Nanobody mutations against an Imm33 domain protein

A tryptophan on a beta strand, with acidic residues scattered around it, marked the nanobody's site on the Imm33 domain-containing immunity protein from a Eubacteriaceae bacterium. All structures and binding effects here were computed, and none was tested experimentally.

Target sequence: MNSTPHPEFGKCLTTKNVQEKKGRIKWCVREEGTRNVDNGWRFFSEFDTEEYLAESSNWSVVDFDSIVEIDPMLLSLMWMPYGTEITIEYGDEEVSYIDDHTGAPLIDPLGGKPMLIKRIHD

Starting nanobody: QVQLVESGGGLVQAGGSLRLSCAASRSILSNRVIGWYRQAPGKQRELVADISSSGKTNYADSVKGRFTIARDNAKNTAYLQMNSLKPEDTAVYYCNAYRSYASTVQLWGQGTQVTVSS

In silico complex, binder last:
Amino acid sequence: MNSTPHPEFGKCLTTKNVQEKKGRIKWCVREEGTRNVDNGWRFFSEFDTEEYLAESSNWSVVDFDSIVEIDPMLLSLMWMPYGTEITIEYGDEEVSYIDDHTGAPLIDPLGGKPMLIKRIHD
Amino acid sequence: QVQLVESGGGLVQAGGSLRLSCAASRSILSNRVIGWYRQAPGKQRELVADISSSGKTNYADSVKGRFTIARDNAKNTAYLQMNSLKPEDTAVYYCNAYRSYASTVQLWGQGTQVTVSS
């Protein structure tokens, strides 16, 4: 009986705005990590400006699990290759996870369906 | 696939003006630095101007006061207004877009020729 591997996905970079829930996660990029624990993912708030990001004190190293706690759809990113770039579009009734290179929603690797159509409920 | 397409090049007399456009096929420029580079035959490609996602500009000394870079994120487009053109401005002009805060693939256009006759 095959089981899904449980990879240690390690740590990633994000910003204090994301951690403090100042804005929603808007951009996700995967660059090559420099250490075993750095999975290469970088997560940014819709409020993160270039000036904000130029200050190293505004960055944080976090467990990937803490990002998934904020947005569970991002668990699917564990299997995306280096160089993946994503823009999250928040519509009135749906959230779409757009591959910036193709312009189309990412395909959920487990189900083969586009990563879109998620209602945000308060 | 997302690509950058330059337009607006051509032949112009010295002292004239041209406006180059760089258009993206999708709304992907809003968090990227957009730059214009140029390359004359036999010379290295050089930065002409860039503009940050927040609108902060930077210019090569050779074009300061003559060229203006601008962006219109709603139209997925950036512009290079080139005034007081000189023969030494003759080159292929390329636009480029990249995220300054991550090592990811840079987007490049295929270039547009600008020729300034004396």

Numbering runs sequentially along each chain, without an antibody scheme. Mutations were always made in the binder, on the best design so far, called the template.

1. The predicted verdict on T to A at position 104 was reduced binding. This CDR3 threonine had rested against target V29 and E85 and hydrogen-bonded to E85. Alanine lacks the hydroxyl and some of the bulk, and the variant could not be placed reliably. The starting design remained the template.

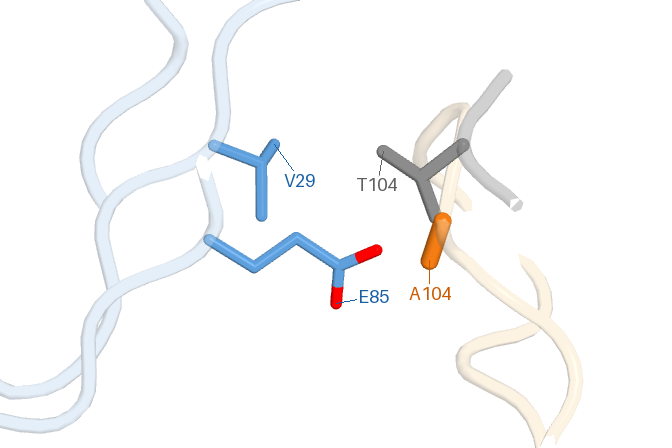
T to A at 104 near target V29 and E85, with the old side chain gray, the new one orange and target residues blue. Dashes in these pictures mark polar contacts in a single prediction; the text goes by what most predictions agree on, which may be fewer bonds.

2. With R to Y at both positions 32 and 99, modelled recognition of the target deteriorated sharply. In CDR1, binder R32 had formed a salt bridge with target E85; in CDR3, R99 had paired with target E85 and D100 and touched V29. No dependable pose emerged, probably because neutral rings could not replace those charges, though neither mutation was isolated.

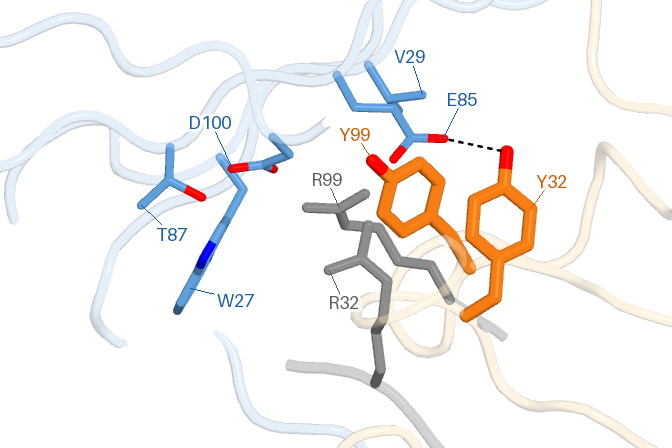
R to Y at 32 and 99, with target W27, V29, E85, T87 and D100.

3. Basically, S to D at position 100 with Y to D at 101 pushed predicted binding far downward. The serine had hydrogen-bonded to target E50, while the tyrosine lay against target F44, L53 and W59. Putting carboxylates beside a glutamate and a hydrophobic patch plausibly explained why no convincing complex formed.

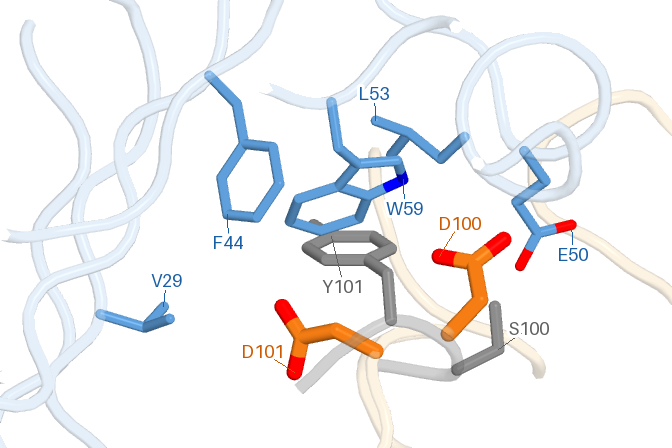
Aspartates at 100 and 101, overlaid on the earlier pose, with target V29, F44, E50, L53 and W59.

4. All told, the variant with Y to F at position 101 was predicted to bind more weakly. Phenylalanine kept the ring that had met target F44, L53 and W59, yet its pose was uncertain. The hydroxyl apparently mattered, although the template's contacts did not show why.

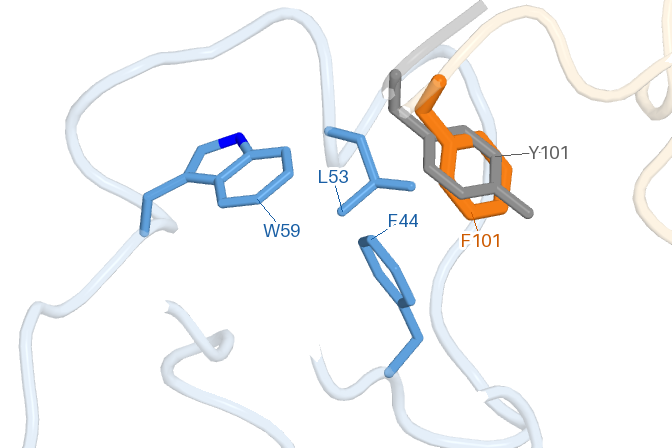
Y to F at 101, with target F44, L53 and W59.

5. For R to E at position 99, computed affinity declined steeply, and no reliable pose remained. The mutation put a negative charge where arginine had bridged target E85 and D100, presumably turning attraction into repulsion.

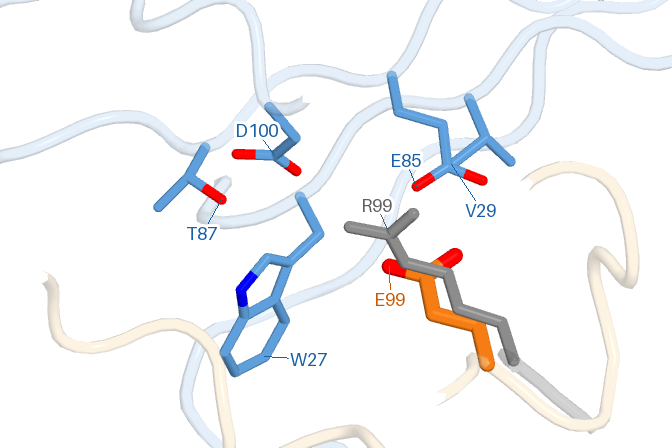
R to E at 99, with target W27, V29, E85, T87 and D100.

6. The modelled verdict on S to A at position 52 with R to A at 99 was greatly reduced binding, with no trustworthy pose. The CDR2 serine had only grazed target E50 and E51. Losing the arginine's salt bridges was the likelier cause, consistent with designs 2 and 5.

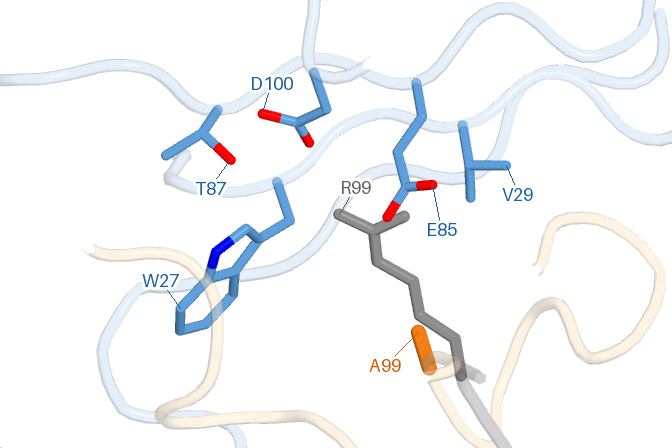
R to A at 99, with target W27, V29, E85, T87 and D100.

7. Once N to W was made at position 31, predicted recognition deteriorated badly. The CDR1 asparagine had sat against target W27. A second indole might have stacked there, but the variant found no settled placement, suggesting too little room.

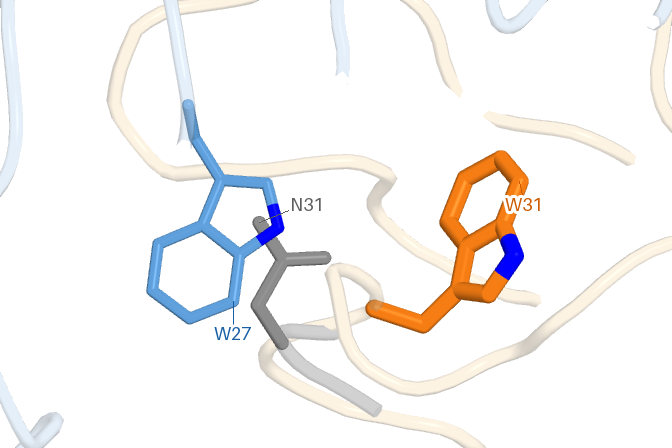
N to W at 31, overlaid on the earlier pose, beside target W27.

8. Basically, T to V at position 104 pushed computed binding downward and left the pose in doubt. Valine matches threonine's shape but cannot hydrogen-bond to target E85 through its side chain. Together with design 1, this pointed to the hydroxyl as the useful feature.

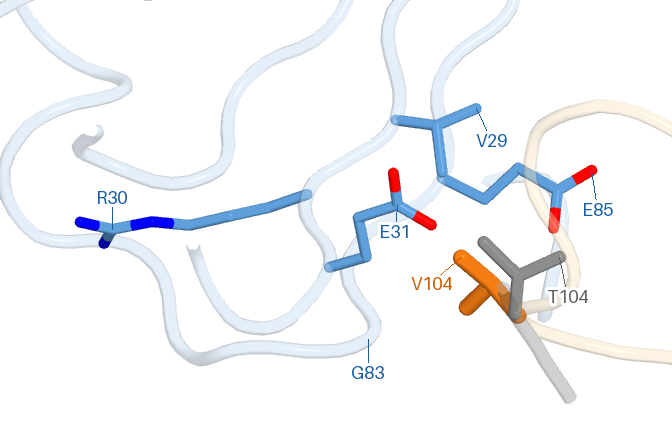
T to V at 104, with target V29, R30, E31, G83 and E85.

9. All told, S to K at position 52 with S to N at 100 gave weaker predicted binding. Lysine might have suited nearby target E50 and E51, but no credible pose appeared. Either larger side chain could have crowded this spot, where binder S100 had bonded to target E50. The template was still the starting design.

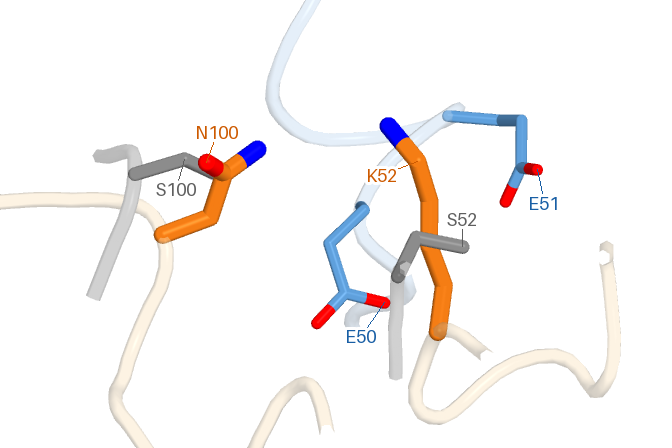
S to K at 52 and S to N at 100, with target E50 and E51.

10. For S to G at position 54, predicted affinity improved greatly. The CDR2 serine had hydrogen-bonded to target E51; glycine did so through its backbone, and the pose shifted. Binder N31 gained a bond to the target D48 backbone, and binder V33 reached target E50, while binder V2 left target H101. Glycine's flexibility probably let the loop seat differently. This became the template.

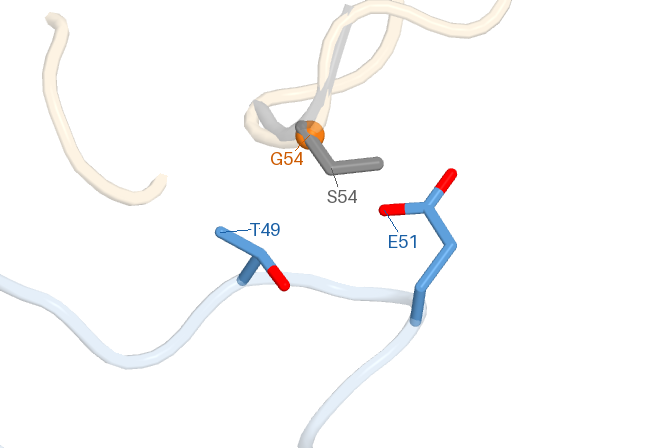
S to G at 54, with the old binder overlaid on the new pose, near target T49 and E51.

11. The computed verdict on R to F at position 26 was improved binding. In the shifted pose, this CDR1 arginine had scarcely reached target E89 and I98. Phenylalanine settled against target T87, I98 and G103, a largely nonpolar surface that seemed to suit a ring. Binder Y101 also gained packing on target L53, although binder S53 lost some contacts. The mutation was carried forward.

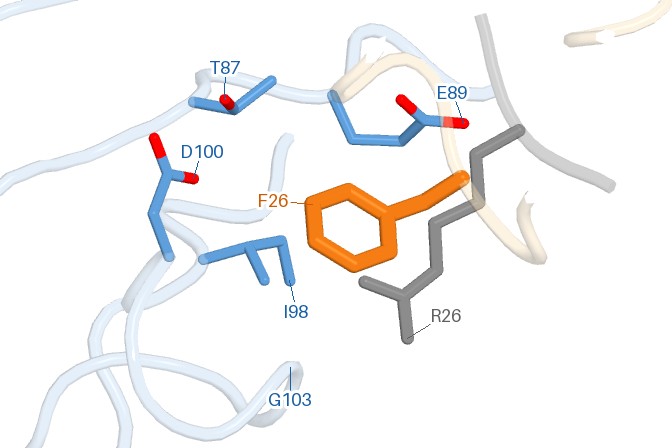
R to F at 26, with target T87, E89, I98, D100 and G103.

12. With A to V at position 102, modelled recognition deteriorated. The CDR3 alanine had fitted against target R42 and F44, and valine additionally touched V29 and E31. However, binder N31, R99 and S103 lost hydrogen bonds to target D48, T87 and E85, respectively. Despite gains elsewhere, the extra bulk seemed to disturb its neighbours.

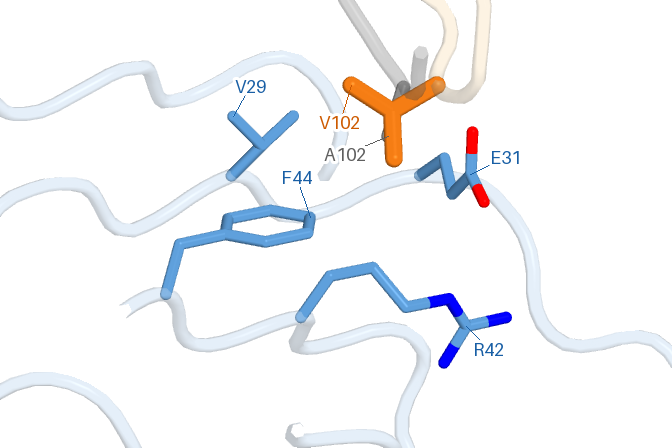
A to V at 102, with target V29, E31, R42 and F44.

13. Basically, A to D at position 102 pushed predicted binding downward. Aspartate formed no salt bridge with target R42, gave up the packing on R42 and F44, and only brushed V29 and E85. Binder Y101 also traded target L53 for F44 and E31. A small nonpolar side chain apparently fitted best, and alanine stayed.

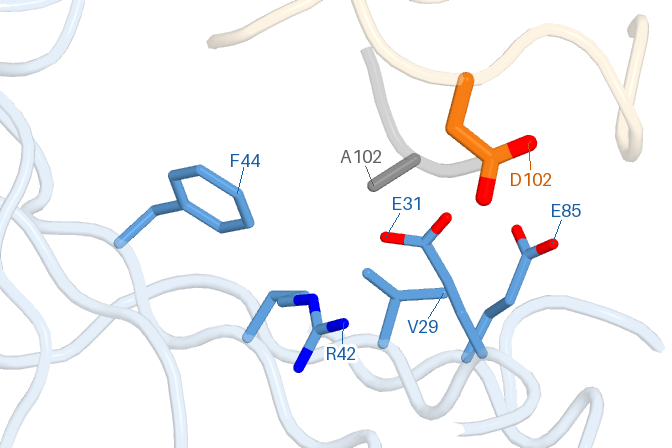
A to D at 102, with target V29, E31, R42, F44 and E85.

14. All told, the variant with N to G at position 31 and V to N at 33 was predicted to bind more strongly. Glycine surrendered hydrogen bonds to target W27 and D48, but the new asparagine bonded to target E50, which valine had merely leaned on. Binder S100 added a backbone bond to the same glutamate. Better pairing of that carboxylate may have helped, but credit could not be divided. Both mutations entered the template.

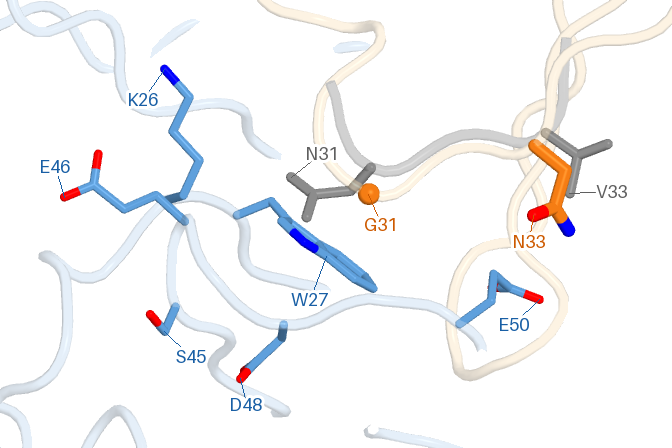
N to G at 31 and V to N at 33, with target K26, W27, S45, E46, D48 and E50.

15. For S to R at position 53 with V to Q at 105, computed affinity declined sharply. Arginine gained a salt bridge with target E50, but binder S52 and G54 lost their bonds to target E51. In CDR3, glutamine lost valine's backbone bond to target E85 and its packing on E85, D100 and H101. The new ion pair evidently did not cover those losses.

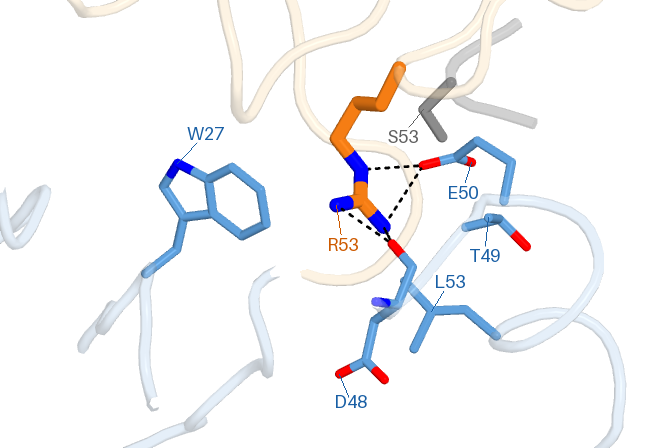
S to R at 53, with target W27, D48, T49, E50 and L53.

16. The predicted verdict on S to G at position 53 with S to A at 100 was much reduced binding. Glycine still bonded to target E50 but no longer packed on T49, while alanine lost the serine's hydrogen bonds to E50. Binder G54 also released target E51. The grip on this acidic stretch appeared to loosen, through either mutation or both.

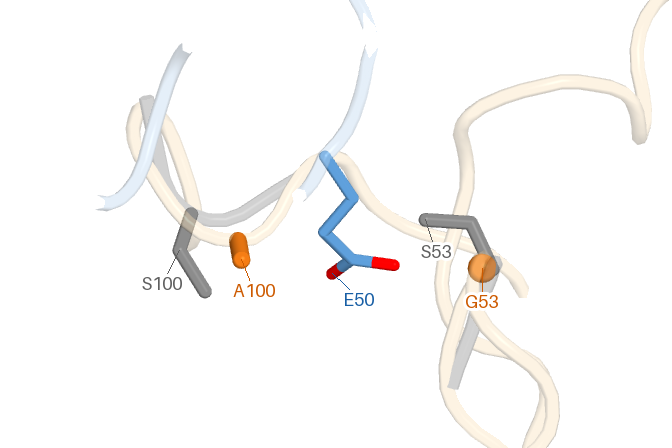
S to G at 53 and S to A at 100, with the old binder overlaid on the new pose, near target E50.

17. When F to R at position 26 was combined with A to G at 102, modelled recognition deteriorated. Arginine formed a salt bridge with target E89 and stayed on I98, but lost the ring's contact with T87. Glycine gave up alanine's packing on target V29, R42 and F44. Both losses could have contributed, and design 11 had already favored phenylalanine.

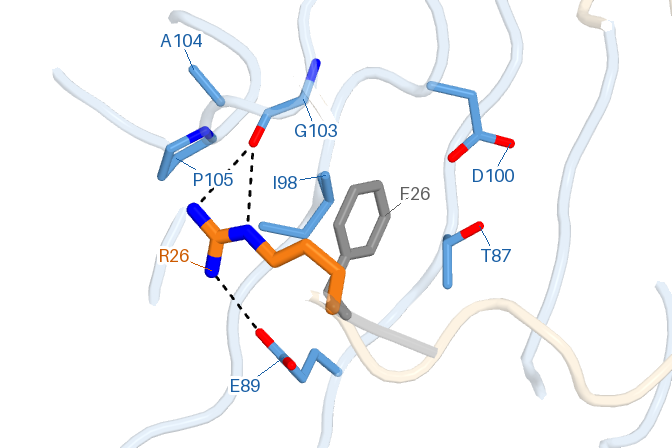
F to R at 26, with target T87, E89, I98, D100, G103, A104 and P105.

18. Basically, Y to L at position 101 with S to L at 103 pushed predicted binding far downward. The tyrosine had lain across target E50, L53, A54 and W59, and the serine had hydrogen-bonded to target E85. Leucines offered neither ring nor hydroxyl, a plausible reason why no stable placement was found.

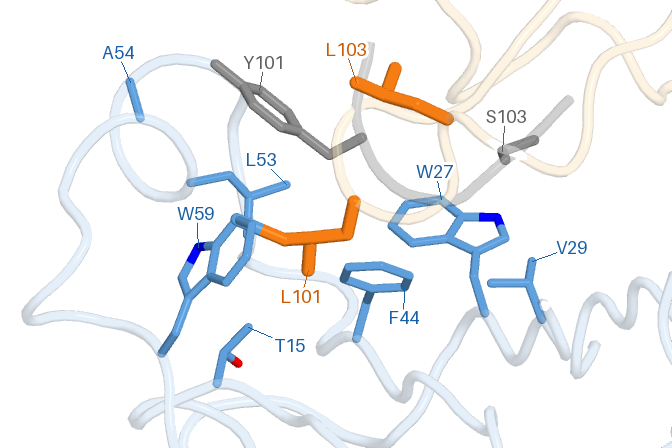
Leucines at 101 and 103, with target T15, W27, V29, F44, L53, A54 and W59.

The best was design 14, carrying F26, G31, N33 and G54. Its interface was modelled with confidence, and its predicted binding far exceeded the starting nanobody's.

Final nanobody: QVQLVESGGGLVQAGGSLRLSCAASFSILSGRNIGWYRQAPGKQRELVADISSGGKTNYADSVKGRFTIARDNAKNTAYLQMNSLKPEDTAVYYCNAYRSYASTVQLWGQGTQVTVSS

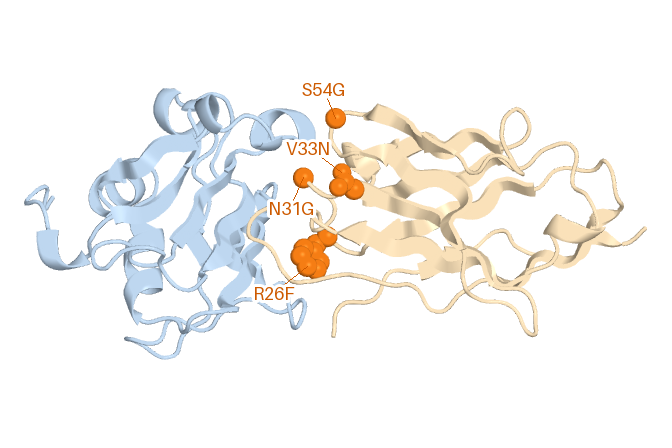
The final complex, with the target pale blue, the binder pale orange and side chains that differ from the start as orange spheres.

The predictions favored a binder anchored by CDR3: arginine at 99 facing target D100, tyrosine at 101 against target L53 and W59, alanine at 102 against target R42 and F44, and threonine at 104 bonding to target E85. Binder S103 and V105 also held that glutamate, though neither was changed alone. Around target E50 and E51, they favored small residues and neutral hydrogen-bond donors, with glycine at 54, serines at 52, 53 and 100, and asparagine at 33 accompanied by glycine at 31. Position 26 preferred an aromatic ring on target I98.

They disfavored acidic residues at 99 through 102, extra bulk at 31 or 102, and removing the hydroxyl at 101 or 104. Despite the site's acidity, no design that introduced a lysine or arginine improved predicted binding, although each also carried a second mutation.